Engineer: The target is an HNH endonuclease from Lacticaseibacillus.

Target sequence: MNNRDRNHSFYLSRKWKYKREVIMKRYNYEDQEQRRYGRVVTATMIHHIYPLDTYPMLALESWNLLPLSQASHNRMHDRLSDEIVGPGIYWQQKRKKDFEKFFATKKIIPPTSKI

Starting binder: SEEEKYEKAKDILFEIGRENLKSRKARWQYYQYAFGILLAEPDLSLEEVEKLGKKGVAYVRKIREESGESAEEEEDQ

Co-folded model of the target and the binder:
């Protein structure tokens, strides 16, 4: 089973569906990137600030989950390379201390990244 | 509780990786493999999680030995 199939199974899982609803309600179903600019836009999905493919252990960490609209989500990744860019990097920097604390607590050195 | 079991499962997988793989790249390949399966199979017992971790280590060691790309990876960076 490849990463796409495992990610698809995760997004259908009971654990994800529950966590998604908790996070969405916590943020009043509002796009958090648009909120940075004073706009109220409905969130329709949850973005993983540190991507699921690279960091499956962060899949359910609340600090890693960001309600977004599809339009905001599209701006988090480069369309061709699928690398985190622009606003996506901003959110990674904003959550950097949580990221570092998580892996320090687990006694793990994560792979080098552009963060 | 189910959340406590999940957290313990993650800790088991982390410990197995730390104890059995020295290459940072190999260790991370293992984490992606093992945690990817854990997320897709929410009903694994902790015993099954330990078996998953051991299988993951064996898998990563095998692909490193069989791949020309693994012969080019640096150890202990």
């Amino acid at each position: 089973m490849n990463n796409r199939d495992r990610n698809h199974s995760f997004y259908l899982s009971r654990k994800w569906k529950y966590k998604r609803e908790v996070i969405m309600k916590r943020y009043n179903y509002e796009d958090q990137e648009q909120r940075r600019y004073g706009r109220v836009v409905t969130a329709t999905m949850i973005h993983h600030i540190y991507p699921l493919d690279t960091y499956p252990m962060l899949a359910l960490e609340s600090w890693n989950l960001l309600p977004l609209s599809q339009a905001s989500h599209n701006r988090m990744h480069d369309r061709l390379s699928d690398e985190i860019v622009g606003p996506g990097i901003y959110w990674q920097q904003k959550r950097k201390k949580d990221f570092e604390k998580f892996f320090a607590t687990k006694k793990i050195i994560p792979p080098t990244s552009k963060i | 509780s189910e959340e406590e079991k999940y957290e313990k499962a993650k800790d088991i997988l982390f410990e197995i990786g730390r104890e059995n793989l020295k290459s940072r790249k190999a260790r991370w390949q293992y984490y992606q493999y093992a945690f990817g399966i854990l997320l897709a199979e929410p009903d694994l017992s902790l015993e099954e999680v330990e078996k998953l971790g051991k299988k993951g280590v064996a898998y990563v060691r095998k692909i490193r030995e069989e791949s020309g790309e693994s012969a080019e990876e640096e150890e202990d960076q």

Analyst: All structures here, and every verdict on whether binding gains, loses or holds, are computed rather than measured.

Engineer: What happens with binder mutations F14E and Q32V? F14 lies against target M57, F102, K106 and I108, while Q32 touches target T54 and hydrogen-bonds to D53's backbone.

Analyst: Predicted affinity falls sharply. E14 keeps only target K106, forming a salt bridge, and V32 shifts to target P56. Lost hydrophobic packing is a plausible cause, though either mutation could contribute.

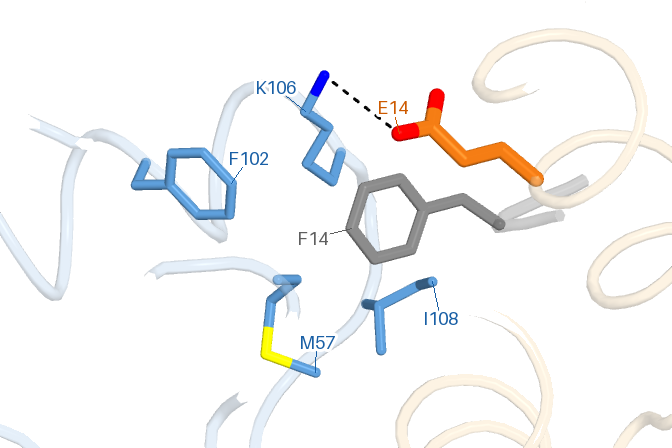
F14E beside target M57, F102, K106 and I108, with the old side chain gray, the new one orange and target residues blue. In every panel, a dashed line is a polar contact in that particular model; the text goes by what most predictions agree on, which may be fewer bonds.

Engineer: What about I37V? The isoleucine rests on target R6.

Analyst: Predicted affinity holds roughly level, so the mutation is not kept. Valine only grazes R6, suggesting that the extra carbon adds little.

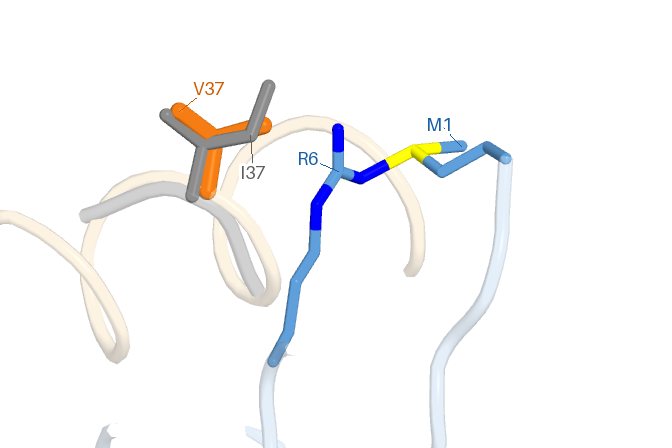
I37V with target M1 and R6.

Engineer: And Q32A with L39F? Q32 meets target D53 and T54, and L39 sits against target F10, P56 and A59.

Analyst: The calculation strongly disfavors this candidate. F39 retains those partners, but A32 loses both of its own and just brushes target P56. The missing hydrogen bond or the bulkier ring could be responsible.

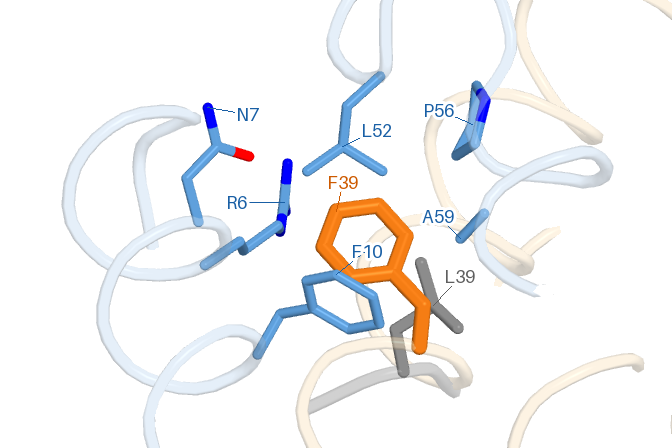
L39F among target F10, L52, P56 and A59.

Engineer: How do F14Y and F35W fare? F14 occupies the target patch around F102, and F35 covers target P56 and M57.

Analyst: They underperform badly in silico, and no reliable bound arrangement emerges. Both residues remain aromatic, so perhaps one site cannot accommodate an added hydroxyl or a larger ring.

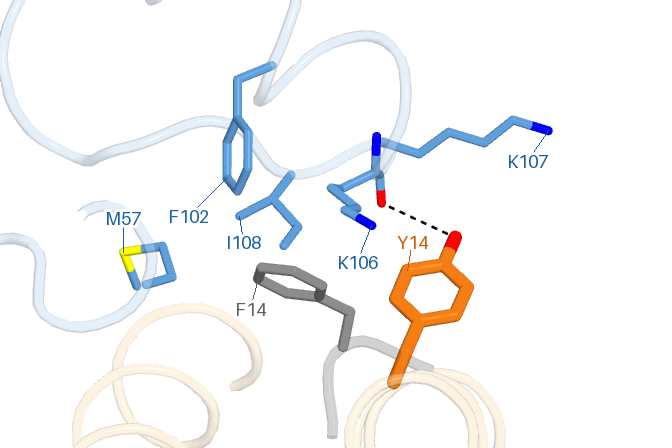
F14Y with target M57, F102, K106 and I108.

Engineer: What does Y6Q do? The tyrosine contacts target K15 and L60.

Analyst: Predicted affinity is lower. Glutamine loses L60 and hardly reaches K15. Binder E7 gains a salt bridge to target K106, which apparently cannot replace the ring's broad packing surface.

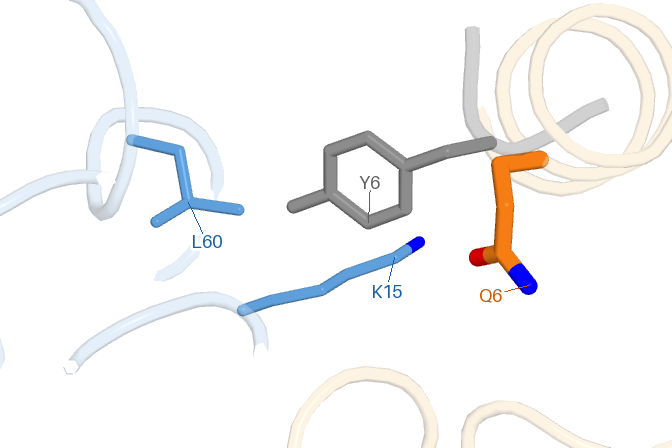
Y6Q beside target K15 and L60.

Engineer: Take W28G with Y31W. W28 hydrogen-bonds to target T54's backbone and nestles among Y55, M57, F103, P110 and P111. Binder Y31 touches target M57 and I108.

Analyst: Predicted affinity falls. G28 retains only a faint contact with target P111, while W31 keeps the tyrosine's partners and adds P111. The new tryptophan may partly fill the vacated space.

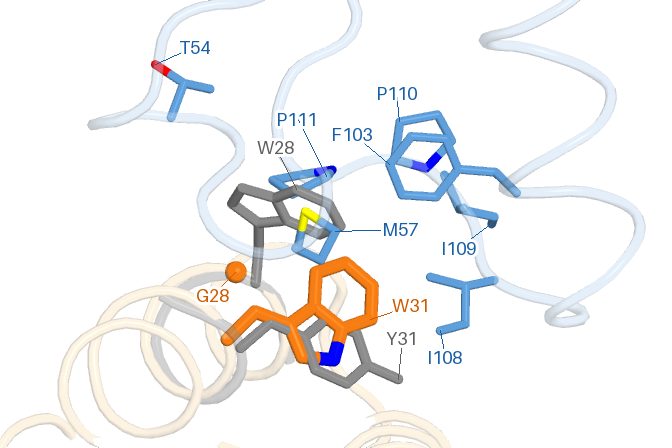
W28G and Y31W with target T54, M57, F103, I108 and P111.

Engineer: And E2D with R24Y? E2 forms a salt bridge with target R14, and R24 leans on target I109.

Analyst: The calculation has no real preference, so neither is kept. D2 loses the bridge, while Y24 packs against target I109 and P110 and hydrogen-bonds to their backbones. The effects may cancel, or both may be small.

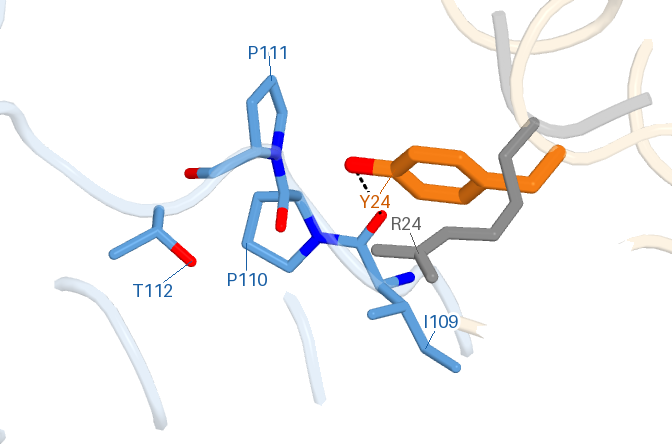
R24Y beside target I109, P110, P111 and T112.

Engineer: What of F14D and P42W? F14 has its largely hydrophobic patch, and P42, in a binder loop, skims target K15.

Analyst: Predicted affinity is far lower. D14 makes only a salt bridge with target K106, and W42 still scarcely meets K15. Binder R18 and W28 also lose their hydrogen bonds to the target backbone. Removing the phenyl ring may unsettle the surrounding interface.

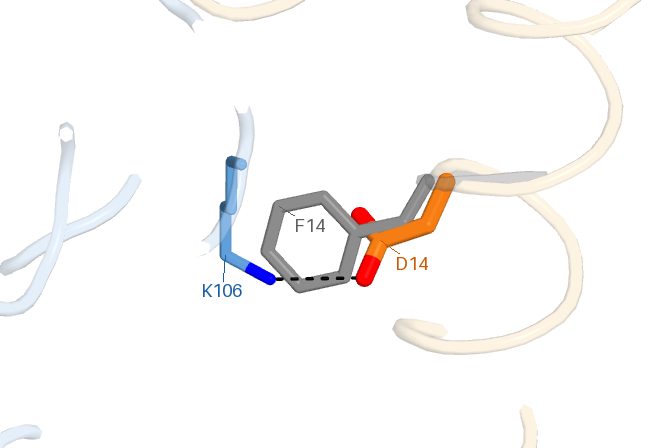
F14D near target K106, with the old binder laid onto the new pose.

Engineer: How about R18W? The arginine hydrogen-bonds to target K106's backbone and lies along K107.

Analyst: It is disfavored by the calculation. Tryptophan keeps K107 but loses the hydrogen bond, and binder W28 loses its bond to target T54. Arginine's flexible reach probably suits that backbone better.

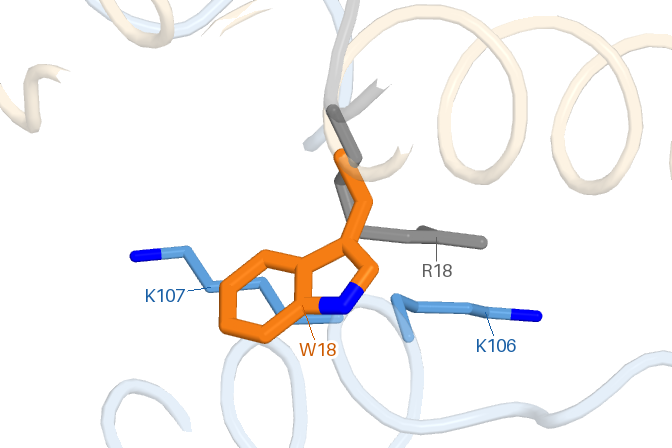
R18W with target K106 and K107.

Engineer: Does R24E, reversing the charge next to target I109, matter?

Analyst: Predicted affinity is about unchanged, and arginine stays. Glutamate makes only glancing contact with I109, so this position seems tolerant.

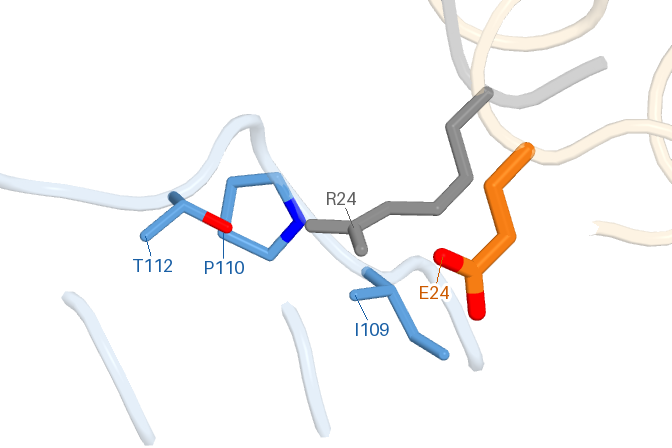
R24E beside target I109, P110 and T112.

Engineer: What about F35N with L39G? Between them, the old residues cover target F10, P56, M57 and A59.

Analyst: Predicted affinity falls steeply, and the binder cannot be placed with confidence. A polar amide and a missing side chain presumably leave this hydrophobic surface poorly covered.

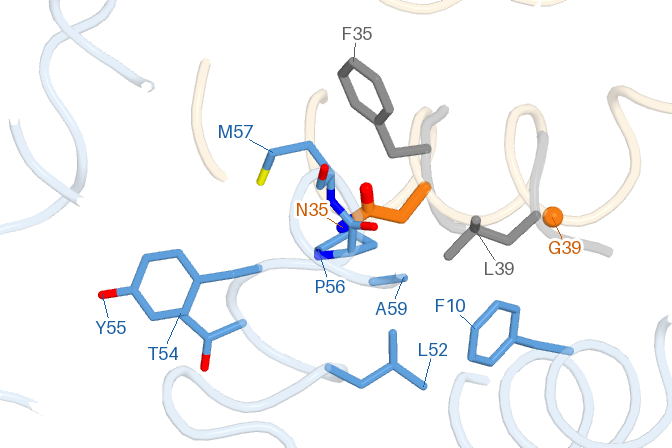
L39G and F35N laid onto the earlier design's pose, near target F10, P56, M57 and A59.

Engineer: Suppose F14E comes with R24I, altering the contacts with the target's F102 patch and I109, respectively?

Analyst: That candidate greatly underperforms in silico. I24 still meets I109, but E14 keeps only target K106, which loses its bonds to binder D11 and R18. Since position 24 tolerates other changes, F14E is the likelier cause.

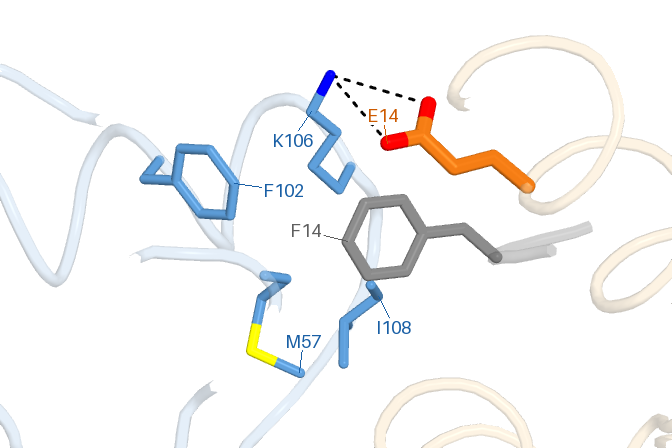
F14E among target M57, F102, K106 and I108.

Engineer: And E7L with F35L? E7 sits near the like-charged target E61, and F35 rests on target P56 and M57.

Analyst: The pair is heavily disfavored by the calculation, with no dependable complex to inspect. Easing charge repulsion would ordinarily help, which casts suspicion on losing the F35 ring, though that mutation is not isolated.

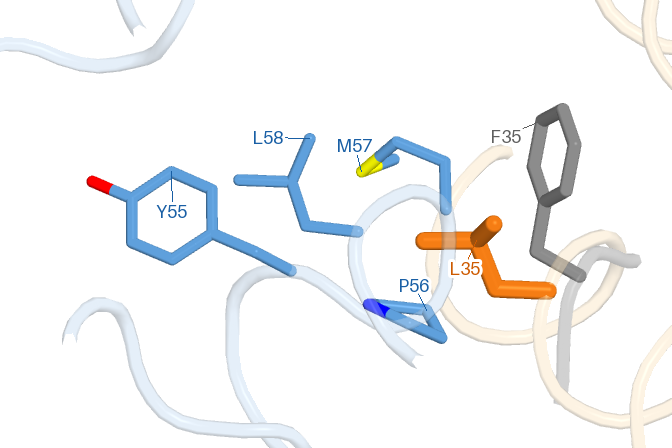
F35L laid onto the earlier design's pose, near target Y55, P56, M57 and L58.

Engineer: What does G36S do? The glycine lightly brushes target R6 and P56.

Analyst: Predicted affinity rises, and this becomes the best design so far. Serine adds only a faint contact with target N3, so the contacts do not explain the gain. Replacing flexible glycine might steady the binder's second helix.

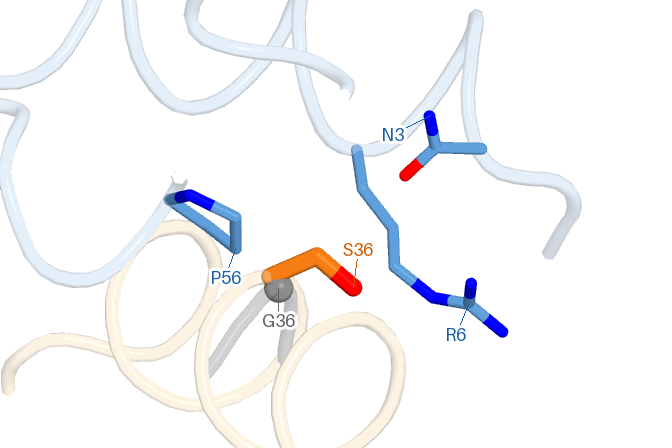
G36S with target N3, R6 and P56.

Engineer: With S36 carried forward, what about F14Q alone, at the patch formed by target M57, F102, K106 and I108?

Analyst: Predicted affinity is much lower. Glutamine retains only K106, and binder Y31 loses target M57. Even an uncharged replacement is costly, suggesting that phenylalanine's hydrophobic fit is what matters.

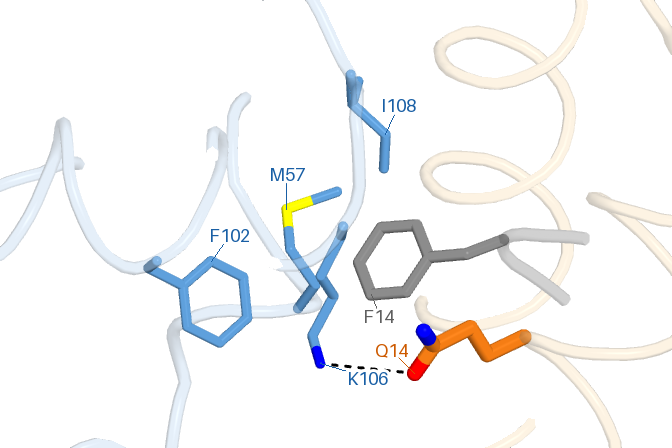
F14Q beside target M57, F102, K106 and I108.

Engineer: How do K10A and S36L fare? K10 forms a salt bridge with target E61, and S36 just reaches target N3, R6 and P56.

Analyst: They underperform severely in silico, leaving the binding geometry uncertain. Leucine may crowd a tight spot, the lost bridge may matter, or both.

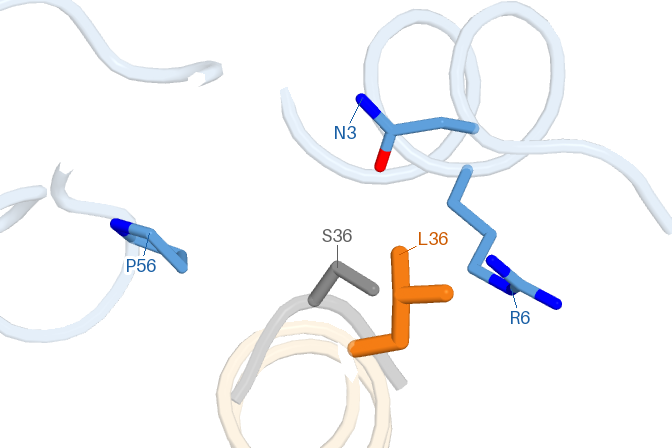
S36L laid onto the earlier design's pose, near target N3, R6 and P56.

Engineer: And Q32K with I37V? Q32 hydrogen-bonds to target D53's backbone, and I37 contacts target R6.

Analyst: This candidate outperforms the best design so far in silico, and both mutations are kept. K32 gives up that bond and lies against target T54, while V37 keeps R6. I37V alone is neutral in the starting design, which points tentatively to lysine. Its charge might suit the nearby acidic D53, although no salt bridge appears.

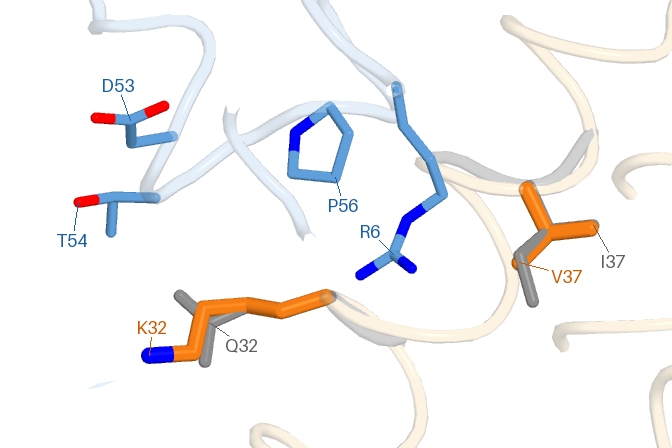
Q32K and I37V with target R6, D53, T54 and P56.

Engineer: What about K5E with E47D? Neither binder residue has a lasting contact with the target.

Analyst: Predicted affinity stays about the same, and neither is adopted. The replacements also make no steady contact, which probably explains it.

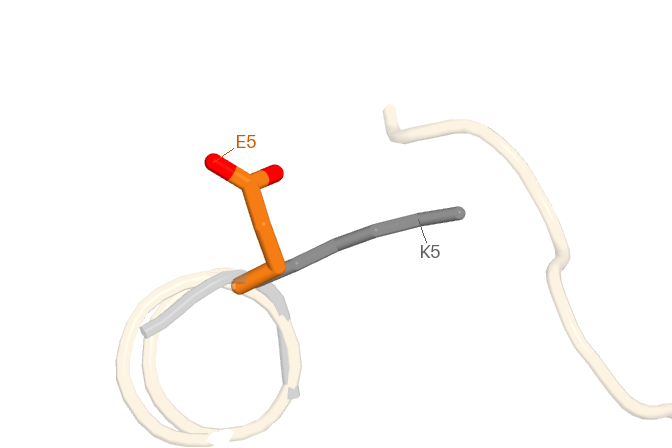
K5E, with no target residue close enough to draw.

Engineer: Which design is best overall?

Analyst: The one carrying Q32K, G36S and I37V, whose predicted affinity is far higher than the starting binder's. In its confidently modelled interface, S36 hydrogen-bonds to target R6, and binder V37 and A40 pack against that same arginine.

Final sequence: SEEEKYEKAKDILFEIGRENLKSRKARWQYYKYAFSVLLAEPDLSLEEVEKLGKKGVAYVRKIREESGESAEEEEDQ

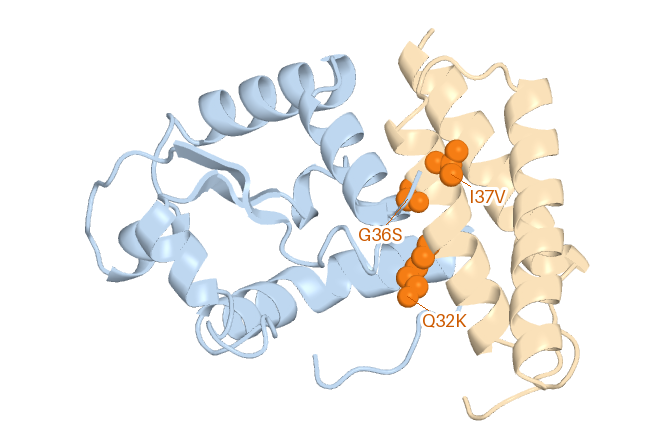
The final complex, with the target pale blue, the binder pale orange and side chains that differ from the start as orange spheres.

Engineer: So what does this target want from a binder?

Analyst: The predictions favor a closely fitted hydrophobic core, with binder F14, W28, Y31 and F35 around target M57, and binder L39 against target F10, P56 and A59. The case for phenylalanine at 14 is clearest, since the others change only in pairs. Around that core, they favor the binder's aromatic Y6, arginine at 18 to reach the target backbone, a small polar serine at 36, and probably lysine at 32. Isoleucine or valine serves at 37, and position 24 is permissive. Binder K10 and D11 retain salt bridges to target E61 and K106, though their separate value is untested.

The predictions disfavor trading core packing for polar groups, even when a salt bridge results. The paired mutations also advise caution with larger rings in the core, smaller residues at 28 or 35, and bulk at 36.